User: Which surface of the target, a bacterial cupin type-2 domain-containing protein, does this nanobody cover?

Target: MDYSTVKNDWQNRGFSCGIWTDSPGQVWADYVHDTDELIILLEGDIELSFQGKTFRPQVGEEVLIPAKESHTVRNVGNTTSRWYYGYKRG

Starting nanobody: QVQLVESGGGMVQPGGSLRLSCAASGFTFSIWGMSWVRRAPGKGPEWVSTIQIRTGTTSYADSVKGRFTISRDNAKNTLYLQMNSLKPEDTALYYCTAQVHYEEGGDLITYPYWGQGTQVTVSS

A model of the two together, with the target as the first chain:
């Protein structure tokens, strides 16, 4: 999954694009933001929870987290997890 | 360079209390959040608690809720973990971590930094 390709696609759709890296065991619980968020898993194994549901995205799978939804991201693997993340621009 | 230095560990009896500290340096404006993670003998890392820097929102693993309190002092750039009602199963090497944001060429990148850990031993 090439960063420039994803960044260009997300920019054309009005999203920012960054890279997030977590160590094993890390949890980001009950996050909320005012804009839609896109996530694409690059490596590792994460668990993503929102809207009362829990997801285990595959590498390369794009997931949309709607604006104002409380969500939790867990690194459930034994290795580093990395993903692209982007927020809808105003 | 980002540095995280933990202190405050030690030996304590069950039911006791300890306060861990994590002094953070080498960054300017770009910490997303800070966490405590512990590693017990023979086990992988276990998340303990997180504080989100922008909002002050805290969260805890179920195993420590009601007993541990995470807090920070922005003036001293220090993260704390108050541990009360300690149990033998809390014995572990406790690490401070910080998720640091930085920009490179317009790209927003986050990366976790870890301290060296401080040992907590709870035994009779």
């Amino acid at each position: 999954m090439d960063y420039s390709t994803v960044k260009n696609d997300w920019q054309n759709r009005g999203f920012s694009c960054g890279i997030w890296t977590d160590s094993p065991g890390q949890v980001w619980a009950d996050y909320v933001h005012d804009t839609d968020e896109l996530i694409i898993l690059l490596e590792g194994d994460i668990e993503l929870s929102f809207q009362g549901k829990t997801f285990r995205p595959q590498v390369g799978e794009e997931v949309l987290i709607p604006a104002k939804e409380s969500h939790t991201v867990r690194n459930v693997g034994n290795t580093t997890s990395r993903w692209y993340y982007g927020y809808k621009r105003g | 360079q980002v540095q995280l230095v933990e202190s405050g560990g030690g030996m304590v009896q069950p039911g006791g209390s300890l306060r861990l500290s994590c002094a953070a340096s080498g960054f300017t404006f770009s910490i997303w959040g800070m966490s405590w993670v512990r590693r017990a003998p023979g086990k992988g890392p276990e998340w303990v608690s997180t504080i989100q820097i922008r909002t002050g929102t805290t969260s805890y693993a179920d195993s420590v809720k009601g007993r541990f309190t995470i807090s920070r002092d922005n003036a001293k750039n220090t993260l704390y973990l108050q541990m009360n009602s300690l149990k033998p199963e809390d014995t572990a090497l406790y690490y401070c971590t910080a998720q640091v944001h930085y920009e490179e060429g317009g790209d927003l990148i986050t990366y976790p930094y870890w301290g060296q850990g401080t040992q907590v031993t709870v035994s009779s």

Model: It covers the strands and loop from target I19 to Y31, including aromatic W20 and W28, and reaches Y3 and K7 on a target helix. Numbering is sequential along each chain, without an antibody scheme. All structures and mutation effects here are computed predictions, not measurements.

User: The first step combines Q99->W and T110->L in CDR3. Q99 lies against target W20 and W28 and hydrogen-bonds to T21's backbone; T110 pairs backbones with target I19 and T21 and touches W20. Is this variant a weaker or stronger partner?

Model: Much weaker, by prediction, with no reliable pose. Crowding is plausible, but this step cannot separate the mutations.

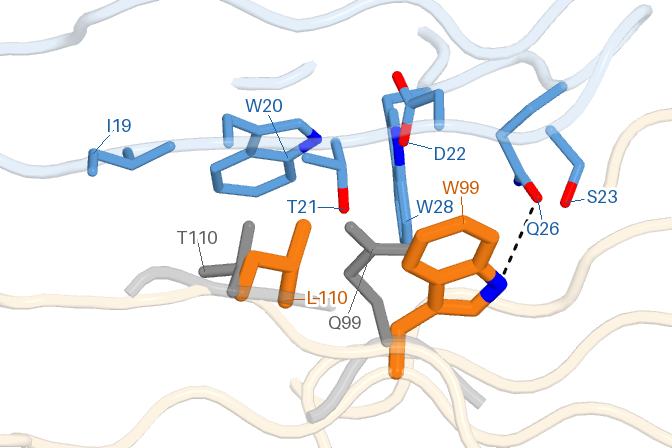
Q99->W and T110->L near target I19, W20, T21 and W28, with old side chains gray, new ones orange and target residues blue. Each close-up shows one of several predicted models, with close polar atoms joined by dashes; the text goes by what most predictions agree on, which may be fewer bonds.

User: Would you expect Q99->E alone, beside those target tryptophans, to loosen the hold?

Model: Yes, the predicted hold loosens, and the pose is uncertain. Glutamate is similar in size, but probably buries a charge and cannot donate the hydrogen bond to target T21.

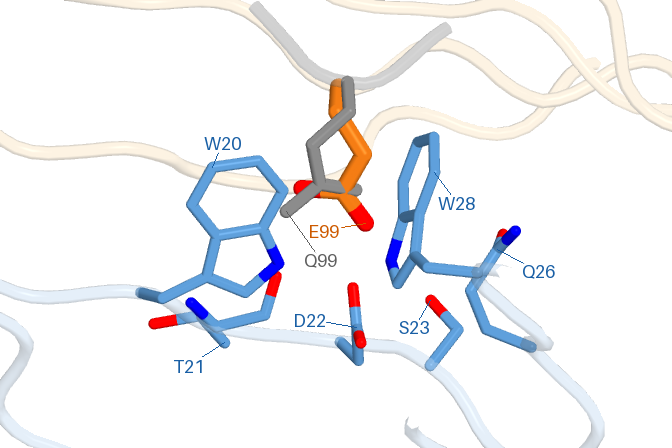
Q99->E near target W20, T21, D22 and W28.

User: S59 in CDR2 grazes target A29, and L108 in CDR3 pairs backbones with target I19. How does S59->F with L108->I change affinity?

Model: It is predicted to fall sharply. No dependable pose shows whether the added ring or the altered branching is responsible.

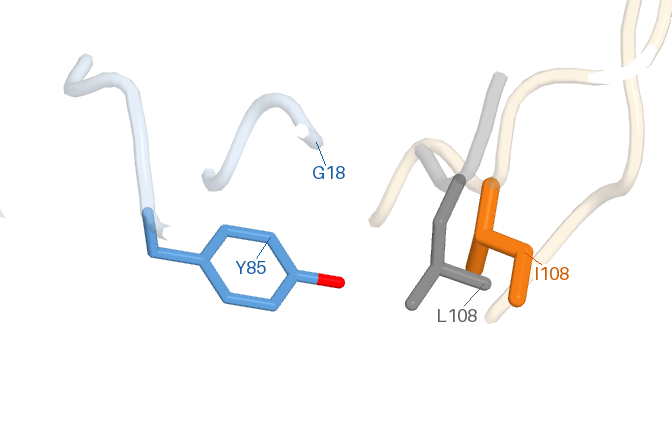
L108->I near target G18 and Y85.

User: Is S59->Y alone, next to target A29, a weaker or stronger partner?

Model: Far weaker in the model, with no settled placement. There may be too little room for a ring here, which would also fit the previous step.

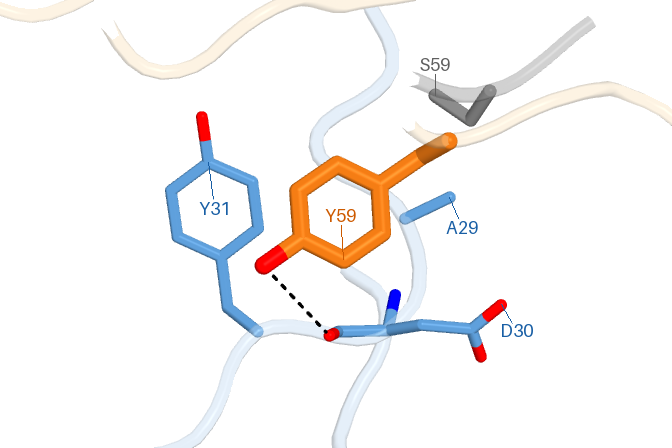
S59->Y near target A29, D30 and Y31.

User: Q52 in CDR2 rests on target Y31. Would you expect Q52->R to loosen the hold?

Model: Yes, the modelled hold loosens greatly. Long, charged arginine may fit poorly, though the pose is too uncertain to tell.

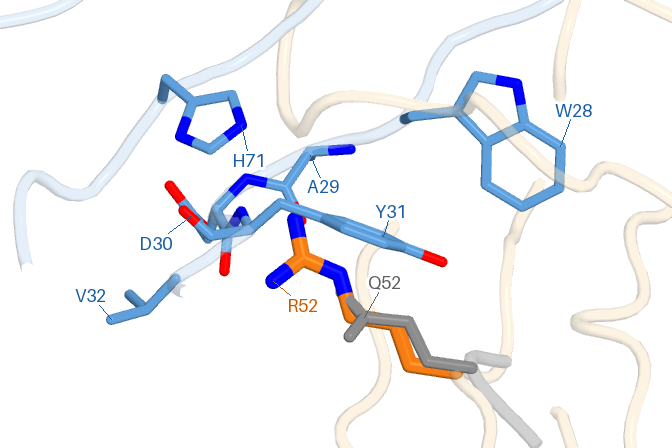
Q52->R overlaid on the earlier pose, near target W28, D30 and Y31.

User: W32 in CDR1 contacts target W20, W28 and Y31; P112 in CDR3 contacts target T21 and D22. How do W32->Y and P112->L together change affinity?

Model: Predicted affinity drops steeply, without a trustworthy pose. Losing proline's rigidity could matter, but neither mutation is isolated.

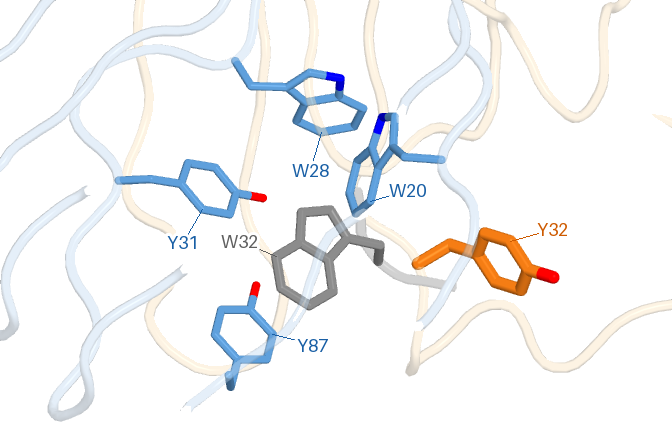
W32->Y overlaid on the earlier pose, near target W20, W28 and Y31.

User: I109 in CDR3 just brushes target I19. Does I109->V make a weaker or stronger partner?

Model: Apparently neither, as computed. Valine makes no lasting contact, and binder T110 and Y111 each lose a contact with target T21. Isoleucine probably contributes little. The starting design remains the baseline.

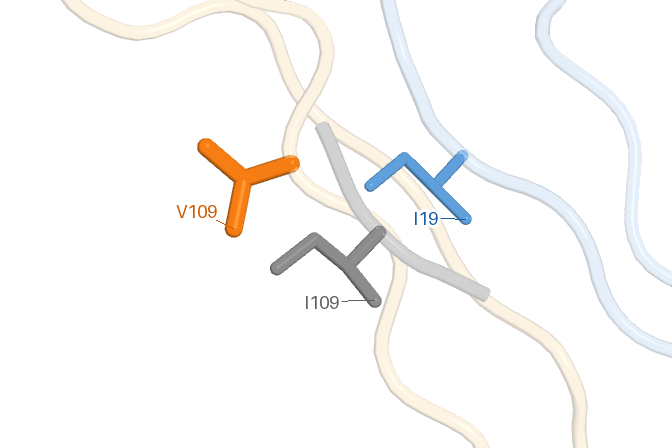
I109->V beside target I19.

User: Would you expect I109->F, at that same light contact, to loosen the hold?

Model: No, the predicted hold tightens, and this becomes the baseline. The ring reaches target Y3 and I19, plausibly bridging helix and strand with nonpolar surface. Nearby, binder D107 shifts its packing from target Y3 to C17, and binder L108 gains a backbone hydrogen bond to target Y85.

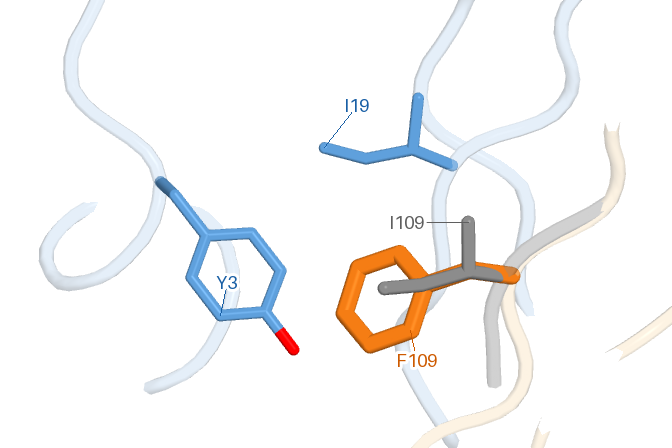
I109->F beside target Y3 and I19.

User: D107 in CDR3 also hydrogen-bonds to target Y3 and forms a salt bridge with K7, while binder T110 lies along target I19 to T21. How does D107->G with T110->L change affinity?

Model: Computed affinity falls greatly, leaving no convincing pose. Glycine removes side-chain contacts and leucine may crowd the strand; either could be responsible.

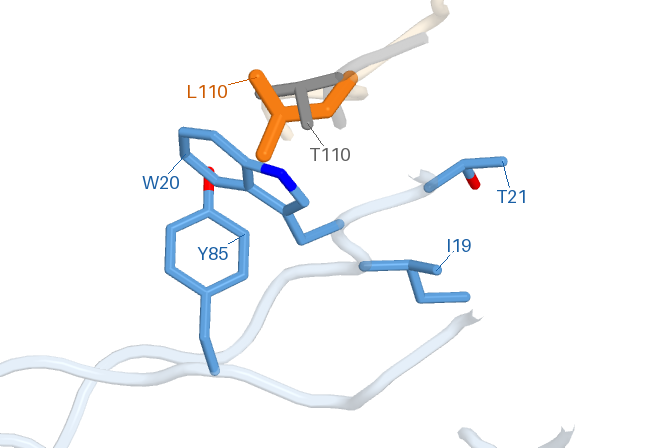
T110->L overlaid on the earlier pose, near target I19, W20, T21 and Y85.

User: Is T110->I alone, on that strand beside target W20, a weaker or stronger partner?

Model: Weaker, the prediction suggests. Backbone pairing and contact with target W20 survive, so the contacts offer no clear explanation. The extra bulk may be awkward.

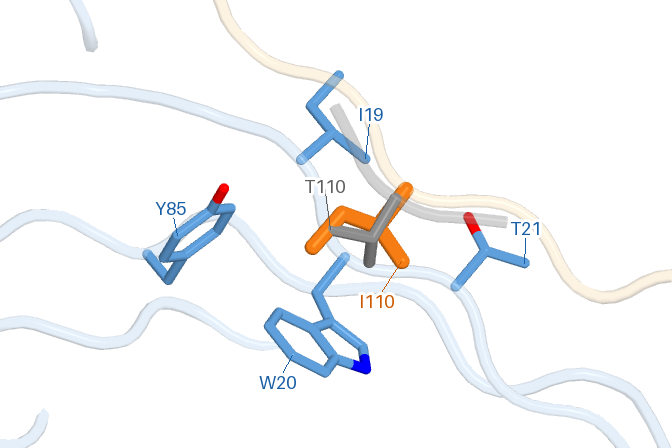
T110->I near target I19, W20, T21 and Y85.

User: In this baseline, W32 touches target W20 and W28. Would you expect W32->I to loosen the hold?

Model: No, the modelled hold is about unchanged, and the baseline stays. Isoleucine retains only target W20, suggesting that a smaller hydrophobic side chain suffices.

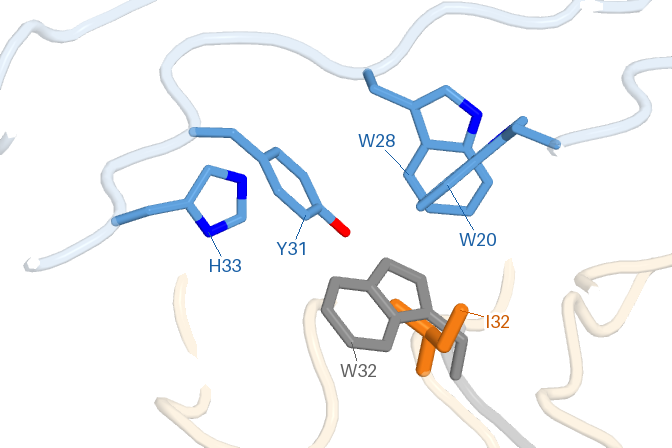
W32->I near target W20, W28 and Y31.

User: G33 in CDR1 scarcely reaches target W28. How does G33->W change affinity?

Model: It is predicted to lower it. The ring meets target W20, W28 and Y31, but binder W32 and Q52 lose their contacts with those residues. It seems to displace existing packing.

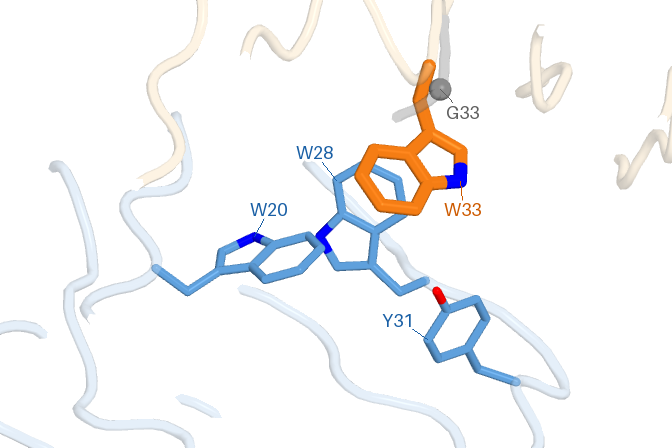
G33->W near target W20, W28 and Y31.

User: D107->I replaces the aspartate contacting target Y3, K7 and C17. Is that a weaker or stronger partner?

Model: Stronger in the model, so it joins F109 in the baseline. Isoleucine lies against target Y3 and I19, and this nonpolar packing seems to outweigh the salt bridge. Binder F109 loses its contact with target Y3, while binder T110 replaces L108 in hydrogen-bonding to target Y85.

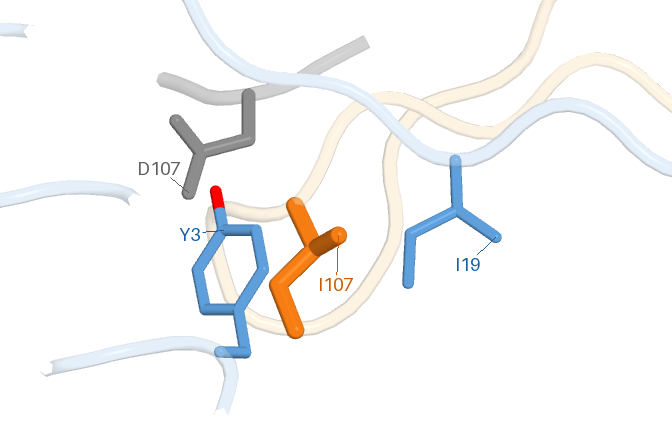
D107->I beside target Y3 and I19, with the old binder overlaid on the new pose.

User: F109 still rests on target I19. Would you expect the reversal F109->I to loosen the hold?

Model: No, the predicted hold is much the same, although isoleucine only skims target I19. Perhaps the ring matters less once binder I107 covers this patch. The baseline keeps F109.

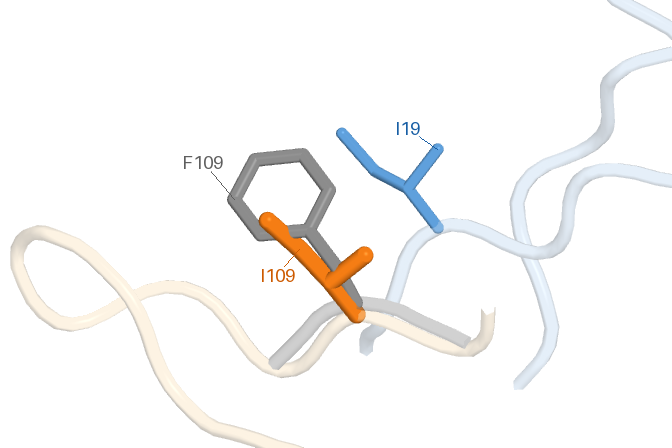
F109->I beside target I19.

User: G33 and S59 lightly touch target W28 and A29, respectively. How does G33->H with S59->I change affinity?

Model: Expected affinity falls heavily. Histidine contacts target W28 and hydrogen-bonds to Y31, but binder W32 loses its aromatic partners; I59 still only grazes target A29. The displacement resembles that with G33->W, though either mutation may contribute.

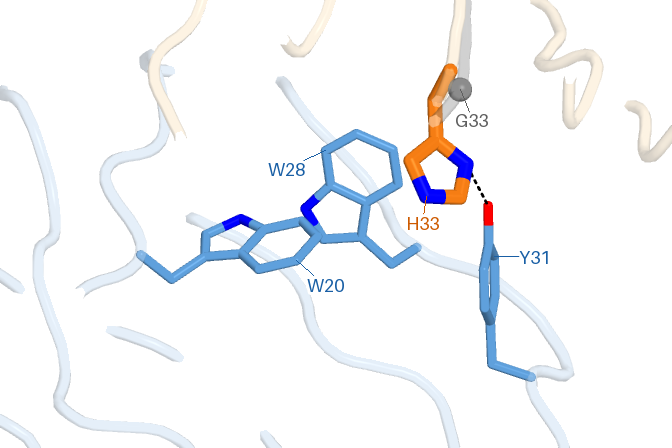
G33->H near target W20, W28 and Y31.

User: Q99 now hydrogen-bonds to target D22 as well as T21, and still touches W20 and W28. Is Q99->W alone a weaker or stronger partner?

Model: Much weaker, as modelled. Tryptophan meets target D22, Q26 and W28 but gives up W20 and those hydrogen bonds. Together with Q99->E, this suggests a need for a neutral, moderately sized hydrogen-bond donor.

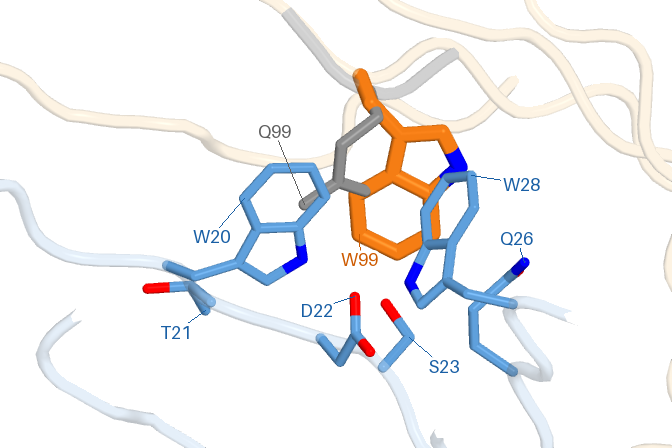
Q99->W near target W20, T21, D22, Q26 and W28.

User: T50 in CDR2 sits against target W28, and G106 in CDR3 brushes target Y3 and K7. Would you expect T50->V with G106->P to loosen the hold?

Model: Yes, the computed hold is far looser, with no reliable placement. Valine removes a hydroxyl and proline restricts the loop, but their effects cannot be separated.

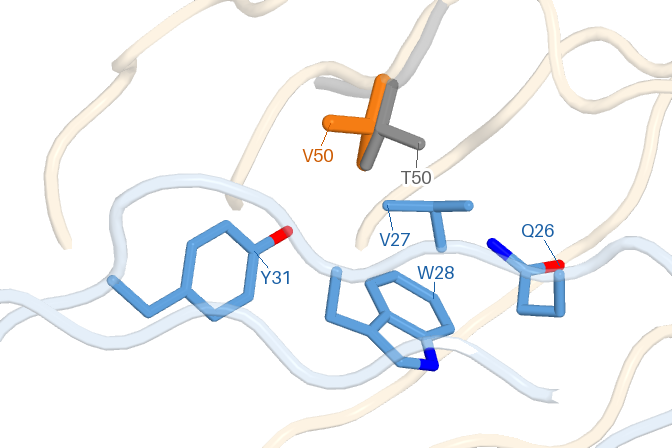
T50->V overlaid on the earlier pose, near target Q26, V27 and W28.

User: E103 in CDR3 has no consistent target contact. T110 pairs with target I19 and T21, touches W20 and hydrogen-bonds to Y85. How do E103->Y and T110->A change affinity?

Model: Predicted affinity rises, and both enter the baseline. Alanine keeps the backbone pairing and nestles against target W20 and Y85, while binder Y103 makes no lasting contact. A smaller residue may let the strands fit better, but neither mutation can take sole credit.

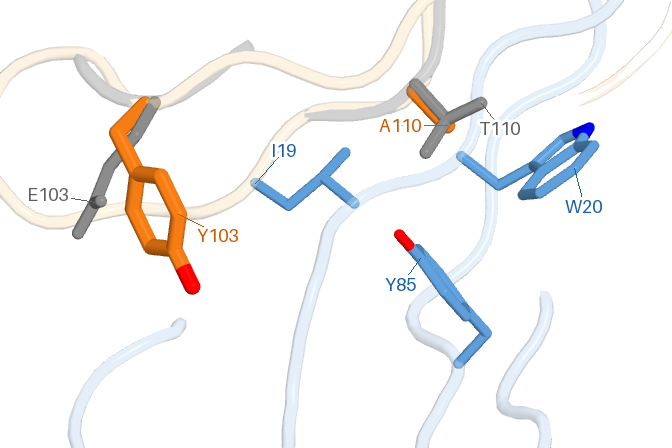
T110->A and E103->Y, shown with target I19, W20 and Y85.

User: Which design ranks highest overall?

Model: The one carrying E103->Y, D107->I, I109->F and T110->A, which is predicted to bind far better than the start.

Its sequence: QVQLVESGGGMVQPGGSLRLSCAASGFTFSIWGMSWVRRAPGKGPEWVSTIQIRTGTTSYADSVKGRFTISRDNAKNTLYLQMNSLKPEDTALYYCTAQVHYYEGGILFAYPYWGQGTQVTVSS

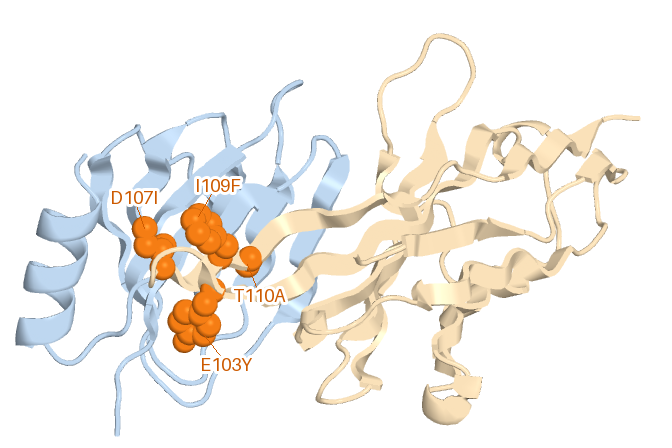
The whole final complex, with the target pale blue, the binder pale orange and side chains that differ from the start as orange spheres.

User: What does this target want from a binder?

Model: The predictions favor a CDR3 that pairs its backbone, at 108 and 110, with target I19 and T21. They favor a small side chain at 110 and a hydrophobic one at 107 against target Y3 and I19. Phenylalanine at 109 helps alongside D107 but seems optional alongside I107. The value of Y103 is unresolved.

Around target W20, W28 and Y31, they favor binder glutamines at 99 and 52, glycine at 33, and tryptophan or isoleucine at 32. Binder S35, P45, W47, T50 and W114 cover target S23 to W28, though no step isolates their contributions.

They disfavor aromatic bulk at binder positions 33, 59 and 99, glutamate at 99, arginine at 52 and a larger side chain at 110. Added bulk appears useful where it reaches open nonpolar surface, and costly where it displaces existing packing or hydrogen bonds.